Q: What chemical problem does this site pose for a binder?

A: The target, an MmcQ/YjbR family DNA-binding protein from Cytophagales, presents helices and loops where hydrophobic side chains lie among glutamates. A binder must cover the greasy parts while accommodating those charges. Every effect here comes from computed structures and interfaces, with no experimental confirmation.

Q: The target sequence is: MTNNQFAELVLSFEGVIEHAHFDRRAFKVDKKRIFTTLQESSQTANVRLSIEEQKIFCDYGPSIFPIPNKWGDQGWTTLDLAHLEKHLVLEILTSGYQLVFQK

The starting nanobody, also numbered sequentially, is: QVQLQESGGGLVQPGGSLRLSCTASESMDGIFYVGWYRQISGKERELVARIILDSGRTDYSDSVKGRFTITRDNTKNTVYLQMNSLKRGDTAVYYCNALGWVDGKYRNIWGQGTQVTVSS

Co-folded model of the target and the binder:
Amino acid sequence: MTNNQFAELVLSFEGVIEHAHFDRRAFKVDKKRIFTTLQESSQTANVRLSIEEQKIFCDYGPSIFPIPNKWGDQGWTTLDLAHLEKHLVLEILTSGYQLVFQK
Amino acid sequence: QVQLQESGGGLVQPGGSLRLSCTASESMDGIFYVGWYRQISGKERELVARIILDSGRTDYSDSVKGRFTITRDNTKNTVYLQMNSLKRGDTAVYYCNALGWVDGKYRNIWGQGTQVTVSS
Repeated sequence: MTNNQFAELVLSFEGVIEHAHFDRRAFKVDKKRIFTTLQESSQTANVRLSIEEQKIFCDYGPSIFPIPNKWGDQGWTTLDLAHLEKHLVLEILTSGYQLVFQK
Repeated sequence: QVQLQESGGGLVQPGGSLRLSCTASESMDGIFYVGWYRQISGKERELVARIILDSGRTDYSDSVKGRFTITRDNTKNTVYLQMNSLKRGDTAVYYCNALGWVDGKYRNIWGQGTQVTVSS
């Protein structure tokens, strides 16, 4: 999956807007927290997941893994986009998107 | 617009069974994903089970594996959660959720929730 395909996919979710960053592209639902970022230089994305869903997706393979620090312990998960198909990235983004609306 | 209606919640003894239903108000065409989530009092909402409608793939949380089964009936626009061997720790409000393609966007759709209480 390319950087442009990822960004287009994220922006296809209702209410998602982009915040420009110097070294990253950040995406959030308006008036909610950032739930995913894109680092184009490495072709990686970070997505915040619940701990349960992080575990599910990380079991799919080595291209999905927790950030190796406290952010990973809180559900932040790295996607190696070059080795992931759109359909799986859509599943992961759906999970992160739903978490934003958690009561 | 698509709406979701849960049913089948109630009071049950430990070791008992319930079947939850999630019925869509319209065809499930354009729905990518259906999931059951639960909220245990004082905790964050958590995934219980999900089904990806185009592939039929299902996933379960570790806490319900082997006890709960998610299935779908396209002829009734309905997804079921069969809950067997219920435990007191399964007491929660259960929410049906869908993600569907509407007007060029993925839209998140939630039911109102149904209470499941496991108590003697």

How should K105R rank against this starting design?

A: About level, by prediction. In the binder's CDR3, Lys105 hydrogen-bonds to the target's Leu11 backbone and touches Ser12 and Glu14. Arginine keeps only the Glu14 contact, so the others appear dispensable. The start remains the running best.

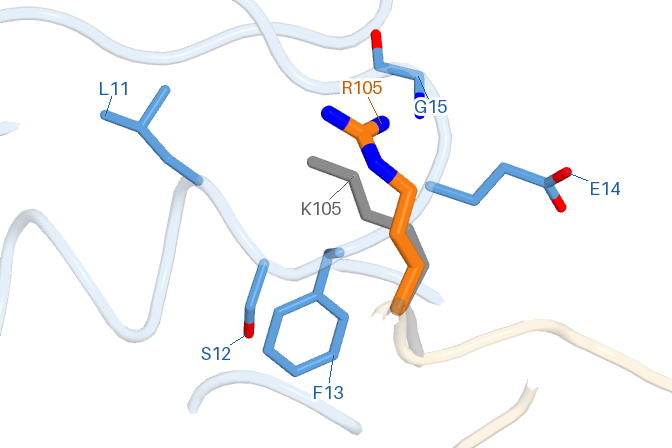
K105R near target Leu11, Ser12 and Glu14, with the old side chain gray, the new orange and the target blue. Here and below, any dashes link polar atoms that lie close in one sampled model; the text follows the consensus of the predictions, so the two can differ.

Q: Is F32T/Y106G likely to gain or lose affinity?

A: It is predicted to lose a great deal. The binder's Phe32, in CDR1, covers target His87, Leu90 and Glu91. Its Tyr106, in CDR3, lies against target Ser12, Phe13 and Leu90, pairing its backbone with Ser12 and Glu14. Removing both rings leaves no reliable pose, and their effects cannot be separated.

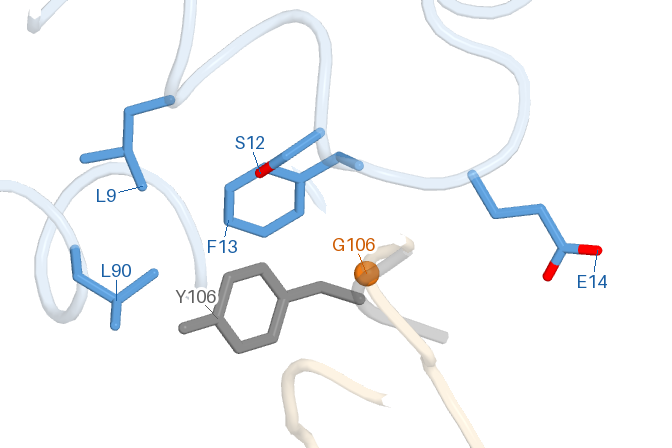
Y106G laid onto the earlier pose, near target Ser12, Phe13 and Leu90.

Q: Does R50I/N108Q push affinity up or down?

A: Neither way, the predictions suggest. In CDR2, Arg50 touches target Phe57, whereas isoleucine finds no steady partner. In CDR3, the longer Gln108 settles against target Tyr97, Gln98 and Phe101, which asparagine only grazes. These changes may cancel, or both may be minor.

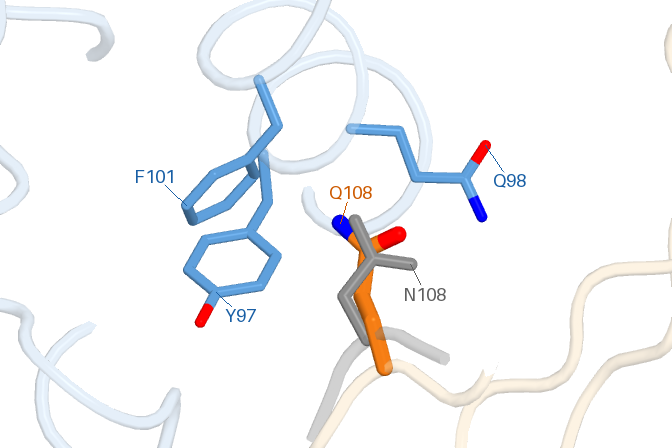
N108Q beside target Tyr97, Gln98 and Phe101.

Q: Does Y106F/R107N improve binding?

A: No, predicted binding is far worse, and no dependable pose emerges. Binder position 106 keeps its ring but loses its hydroxyl, while asparagine cannot form Arg107's salt bridge with target Glu14. This step cannot say which loss matters.

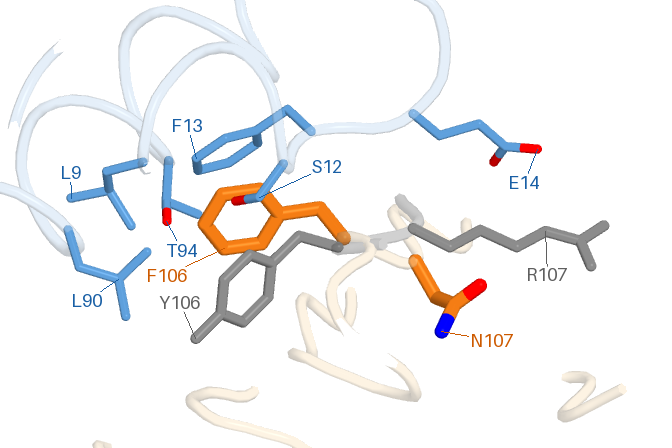
Y106F/R107N laid onto the earlier pose, near target Ser12, Phe13 and Glu14.

Q: Where does G104N rank against the running best?

A: About level in the predictions. Glycine and asparagine at this CDR3 position both merely brush target Ser12, so the added amide seems to have little to engage.

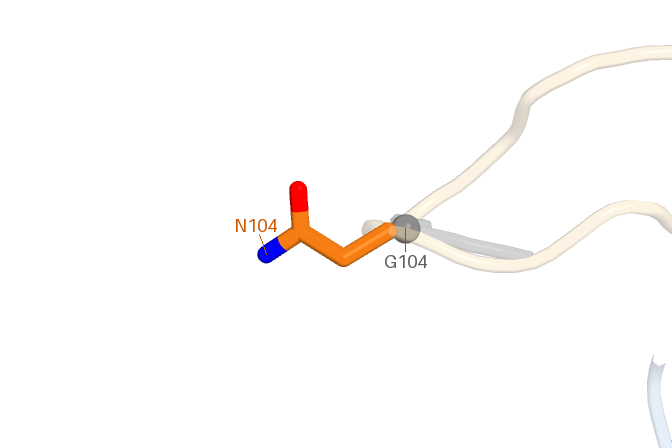
G104N, with no target residue close enough to be drawn.

Q: Should R50Y/L99F gain or lose affinity?

A: A large gain is predicted, making it the running best. Binder position 50 trades its contact with target Phe57 for a tyrosine that touches and hydrogen-bonds to Glu53. In CDR3, Phe99 meets the same target residues as leucine, Phe13, Thr94 and Tyr97, and may fill that aromatic patch better. Either mutation could contribute. The binder's Asp59 now lies near target Glu53, a like charge.

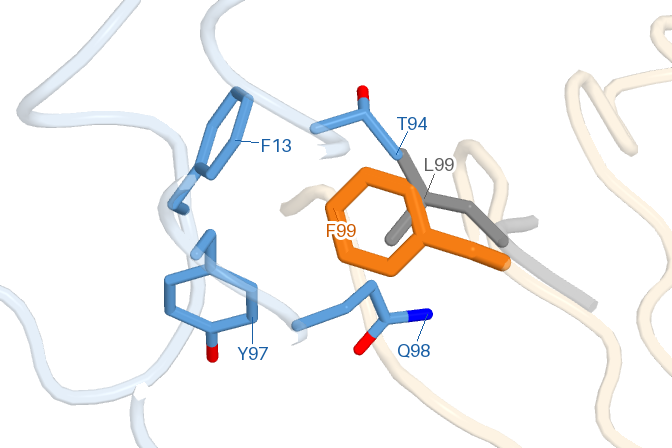
L99F among target Phe13, Thr94, Tyr97 and Gln98.

Q: Which way does D59L move affinity?

A: Up, by prediction, and it becomes the running best. Asp59, in CDR2, touches target Ile56 but brings negative charge close to Glu53. Neutral leucine rests against target Glu52 and Glu53, and the binder's framework Lys65 gains a salt bridge with Glu52. Relief of repulsion is a plausible reason.

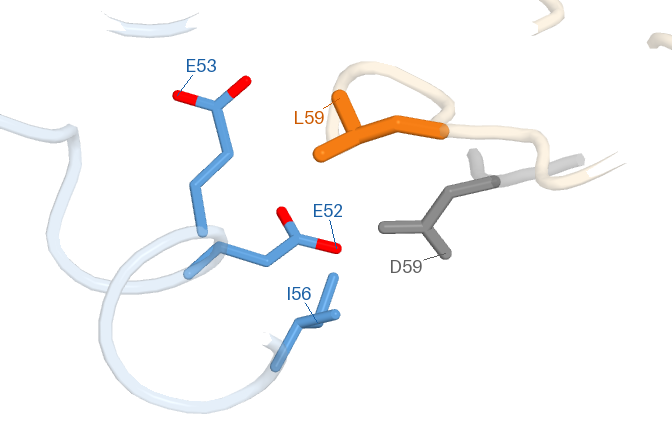
D59L beside target Glu52, Glu53 and Ile56.

Q: Does Y50R/F99L improve binding?

A: No, modelled binding is far worse. This restores two starting residues while keeping Leu59. The binder's Arg50 forms a salt bridge with target Glu53 and hydrogen-bonds to Ser95 and the Glu91 backbone. However, its Leu99 lacks phenylalanine's contact with target Tyr97, and Leu59 and Lys65 lose target Glu52. The new polar bonds apparently do not compensate.

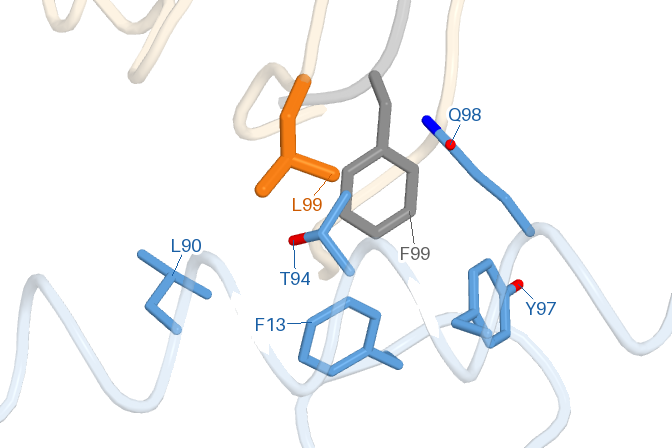
F99L among target Phe13, Thr94 and Tyr97.

Q: How should F99M/Y106T be ranked?

A: Far below the running best, as computed. The binder's Met99 exchanges target Thr94 for Gln98. Its Thr106 still bonds to the target's Ser12 and Glu14 backbone but no longer reaches Leu90, and its Tyr50 switches from target Glu53 to Glu91. Losing either ring could be responsible.

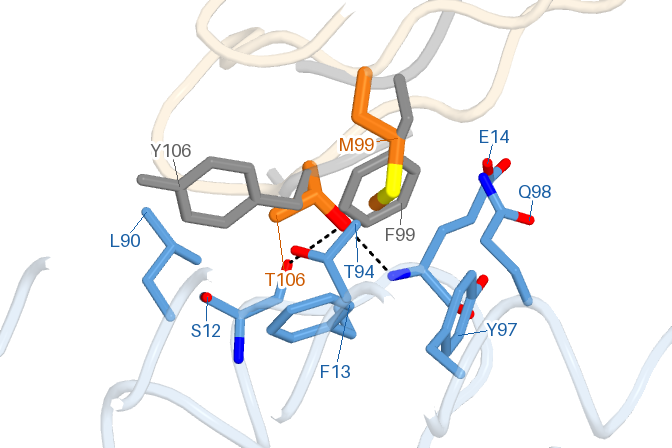
F99M/Y106T near target Ser12, Phe13, Leu90 and Tyr97.

Q: Would Y106K gain or lose affinity?

A: It is expected to lose heavily, with no trustworthy pose. This isolates the binder's Tyr106. Lysine could make the same backbone bonds, but a flexible, charged chain probably substitutes poorly for a ring against target Phe13 and Leu90.

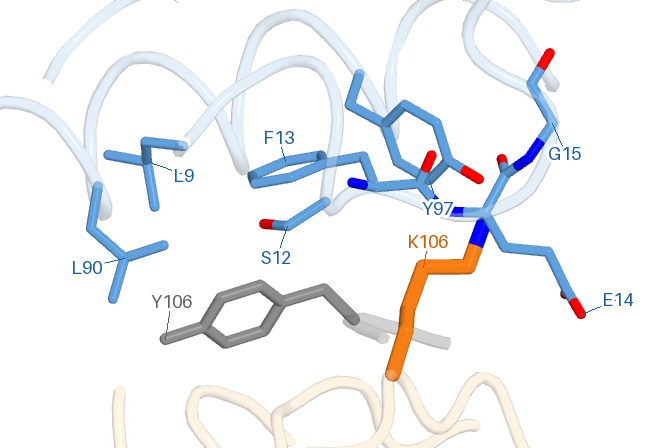
Y106K laid onto the earlier pose, near target Phe13, Glu14 and Leu90.

Q: Does F99Y send affinity up or down?

A: Sharply down, in the prediction. The pose shifts: the binder's Tyr99 leaves target Thr94 and Tyr97, hydrogen-bonds to Ser12 and lies against Phe13 and Leu90. The original pocket may have no room or partner for a hydroxyl.

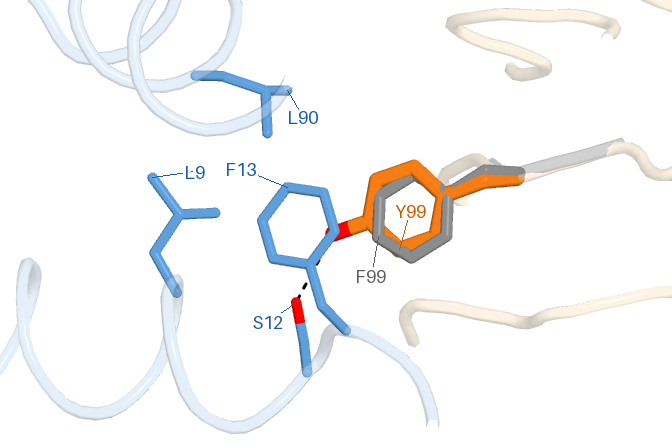
F99Y near target Ser12, Phe13 and Leu90, with the old binder laid onto the new pose.

Q: Is binding improved by R57Y/N108S?

A: No, it is predicted to be far weaker. The binder's Arg57, in CDR2, touches target Phe57 and forms a salt bridge with Glu91, whereas tyrosine merely touches Glu91. Its Ser108 preserves asparagine's hydrogen bond to target Gln98. The lost charge pair is thus the likelier cause, though it is not isolated.

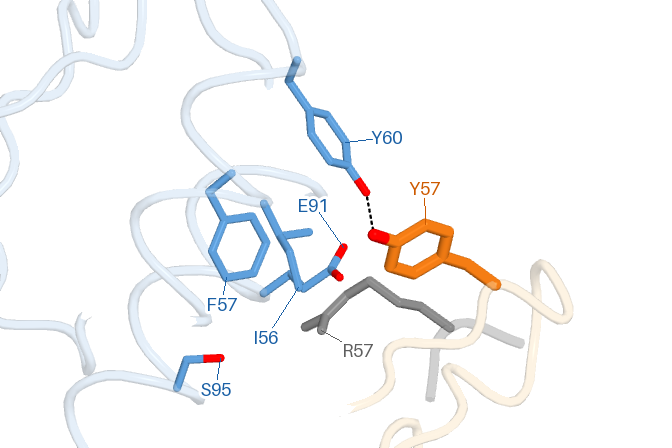
R57Y near target Phe57, Tyr60 and Glu91.

Q: How does S55N/K105H compare with the running best?

A: They are predicted to be about level. In CDR2, Asn55 adds a hydrogen bond to target Glu91, which serine hardly reaches. Binder position 105 stays marginal, with histidine just skimming target Ser12. The extra bond brings no evident benefit, perhaps because it competes with water.

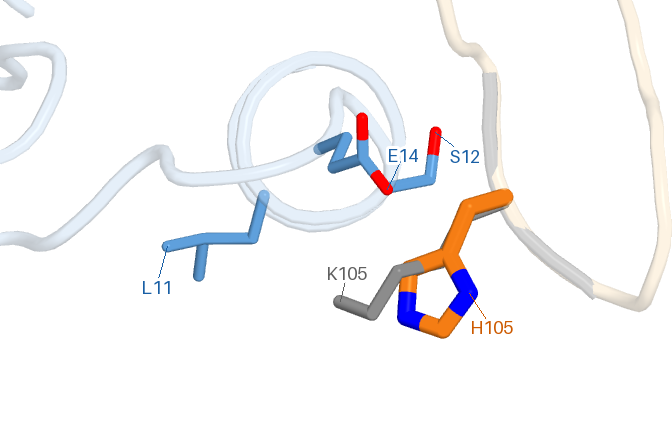
K105H near target Leu11, Ser12 and Glu14.

Q: Is F99W/N108Y likely to gain or lose affinity?

A: A large loss is predicted, and the complex cannot be placed reliably. Both mutations add bulk to CDR3, where Phe99 meets target Phe13, Thr94 and Tyr97, and Asn108 bonds to target Gln98. Crowding is plausible, but neither mutation can be singled out.

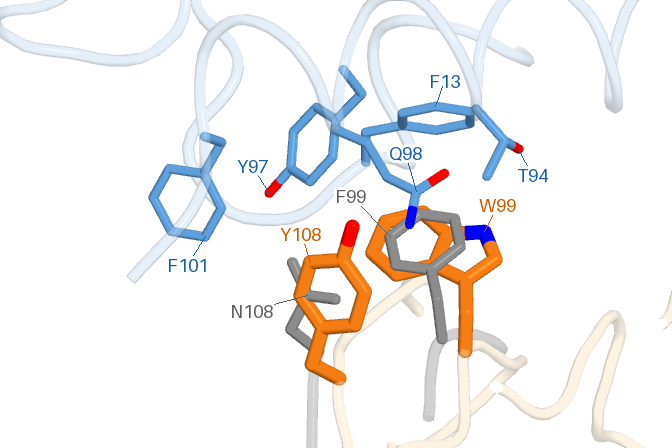
F99W/N108Y near target Phe13, Tyr97, Gln98 and Phe101.

Q: Does R107A raise or lower affinity?

A: Neither, it seems from the prediction. Alanine still touches target Glu14 but gives up the salt bridge, and the binder's Lys105 forms one instead. That handover may explain the tolerance. It also hints that the missing hydroxyl hurts Y106F/R107N, although the background and substitution differ.

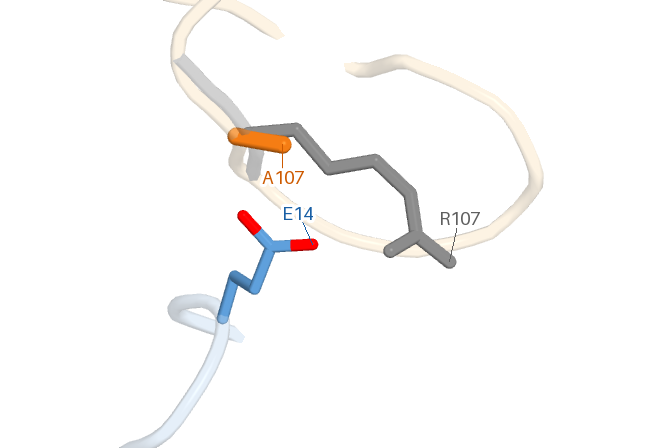
R107A beside target Glu14.

Q: Does Y50R improve binding?

A: No, computed binding is far worse. Arginine replaces tyrosine's hydrogen bond to target Glu53 with a salt bridge and also bonds to Ser95. Meanwhile, the binder's Phe32, Tyr33 and Tyr37 lose their packing against target Thr94, Gln98 and Gln102, respectively, though other contacts form. With Phe99 retained, this isolates the value of Tyr50, whose ring may seat the binder better.

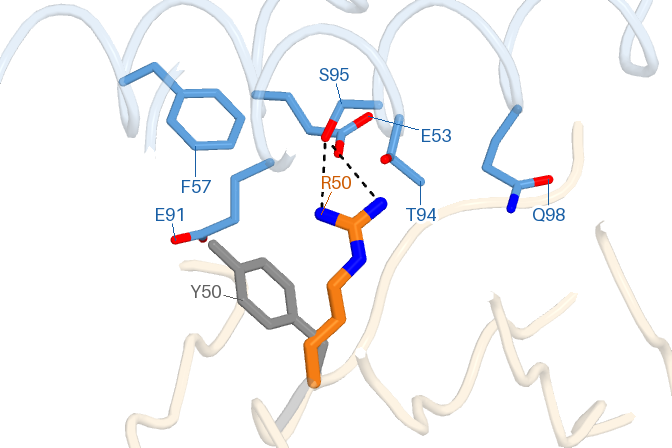
Y50R near target Glu53, Glu91 and Ser95, with the old binder laid onto the new pose.

Q: Which design is best overall?

A: The one carrying R50Y/D59L/L99F, which has a confidently modelled interface and is predicted to bind far better than the start.

Its sequence is: QVQLQESGGGLVQPGGSLRLSCTASESMDGIFYVGWYRQISGKERELVAYIILDSGRTLYSDSVKGRFTITRDNTKNTVYLQMNSLKRGDTAVYYCNAFGWVDGKYRNIWGQGTQVTVSS

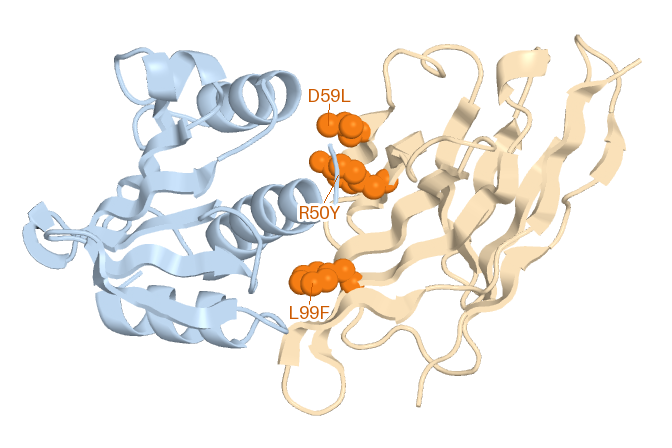
The final complex, with the target pale blue, the binder pale orange and side chains differing from the start as orange spheres.

Q: What does this target want from a binder?

A: The predictions favor aromatic rings over its hydrophobic surface. The binder's Phe99 suits the patch formed by target Phe13, Thr94 and Tyr97, and its Tyr106 covers target Phe13 and Leu90 while pairing with the loop backbone. Its Phe32 also meets target Leu90, though it is never changed alone.

Near target Glu52 and Glu53, they favor neutral binder residues: a hydrogen-bonding tyrosine at 50 and leucine at 59. The binder's Arg57 is probably worth keeping opposite target Glu91, while binder positions 55, 104, 105 and 107 look more tolerant.

On the binder, they argue against arginine at 50, aspartate at 59, lysine at 106 and a hydroxyl, or possibly more bulk, at 99. Even among so many glutamates, they favor a well-fitting side chain over a salt bridge added for its own sake.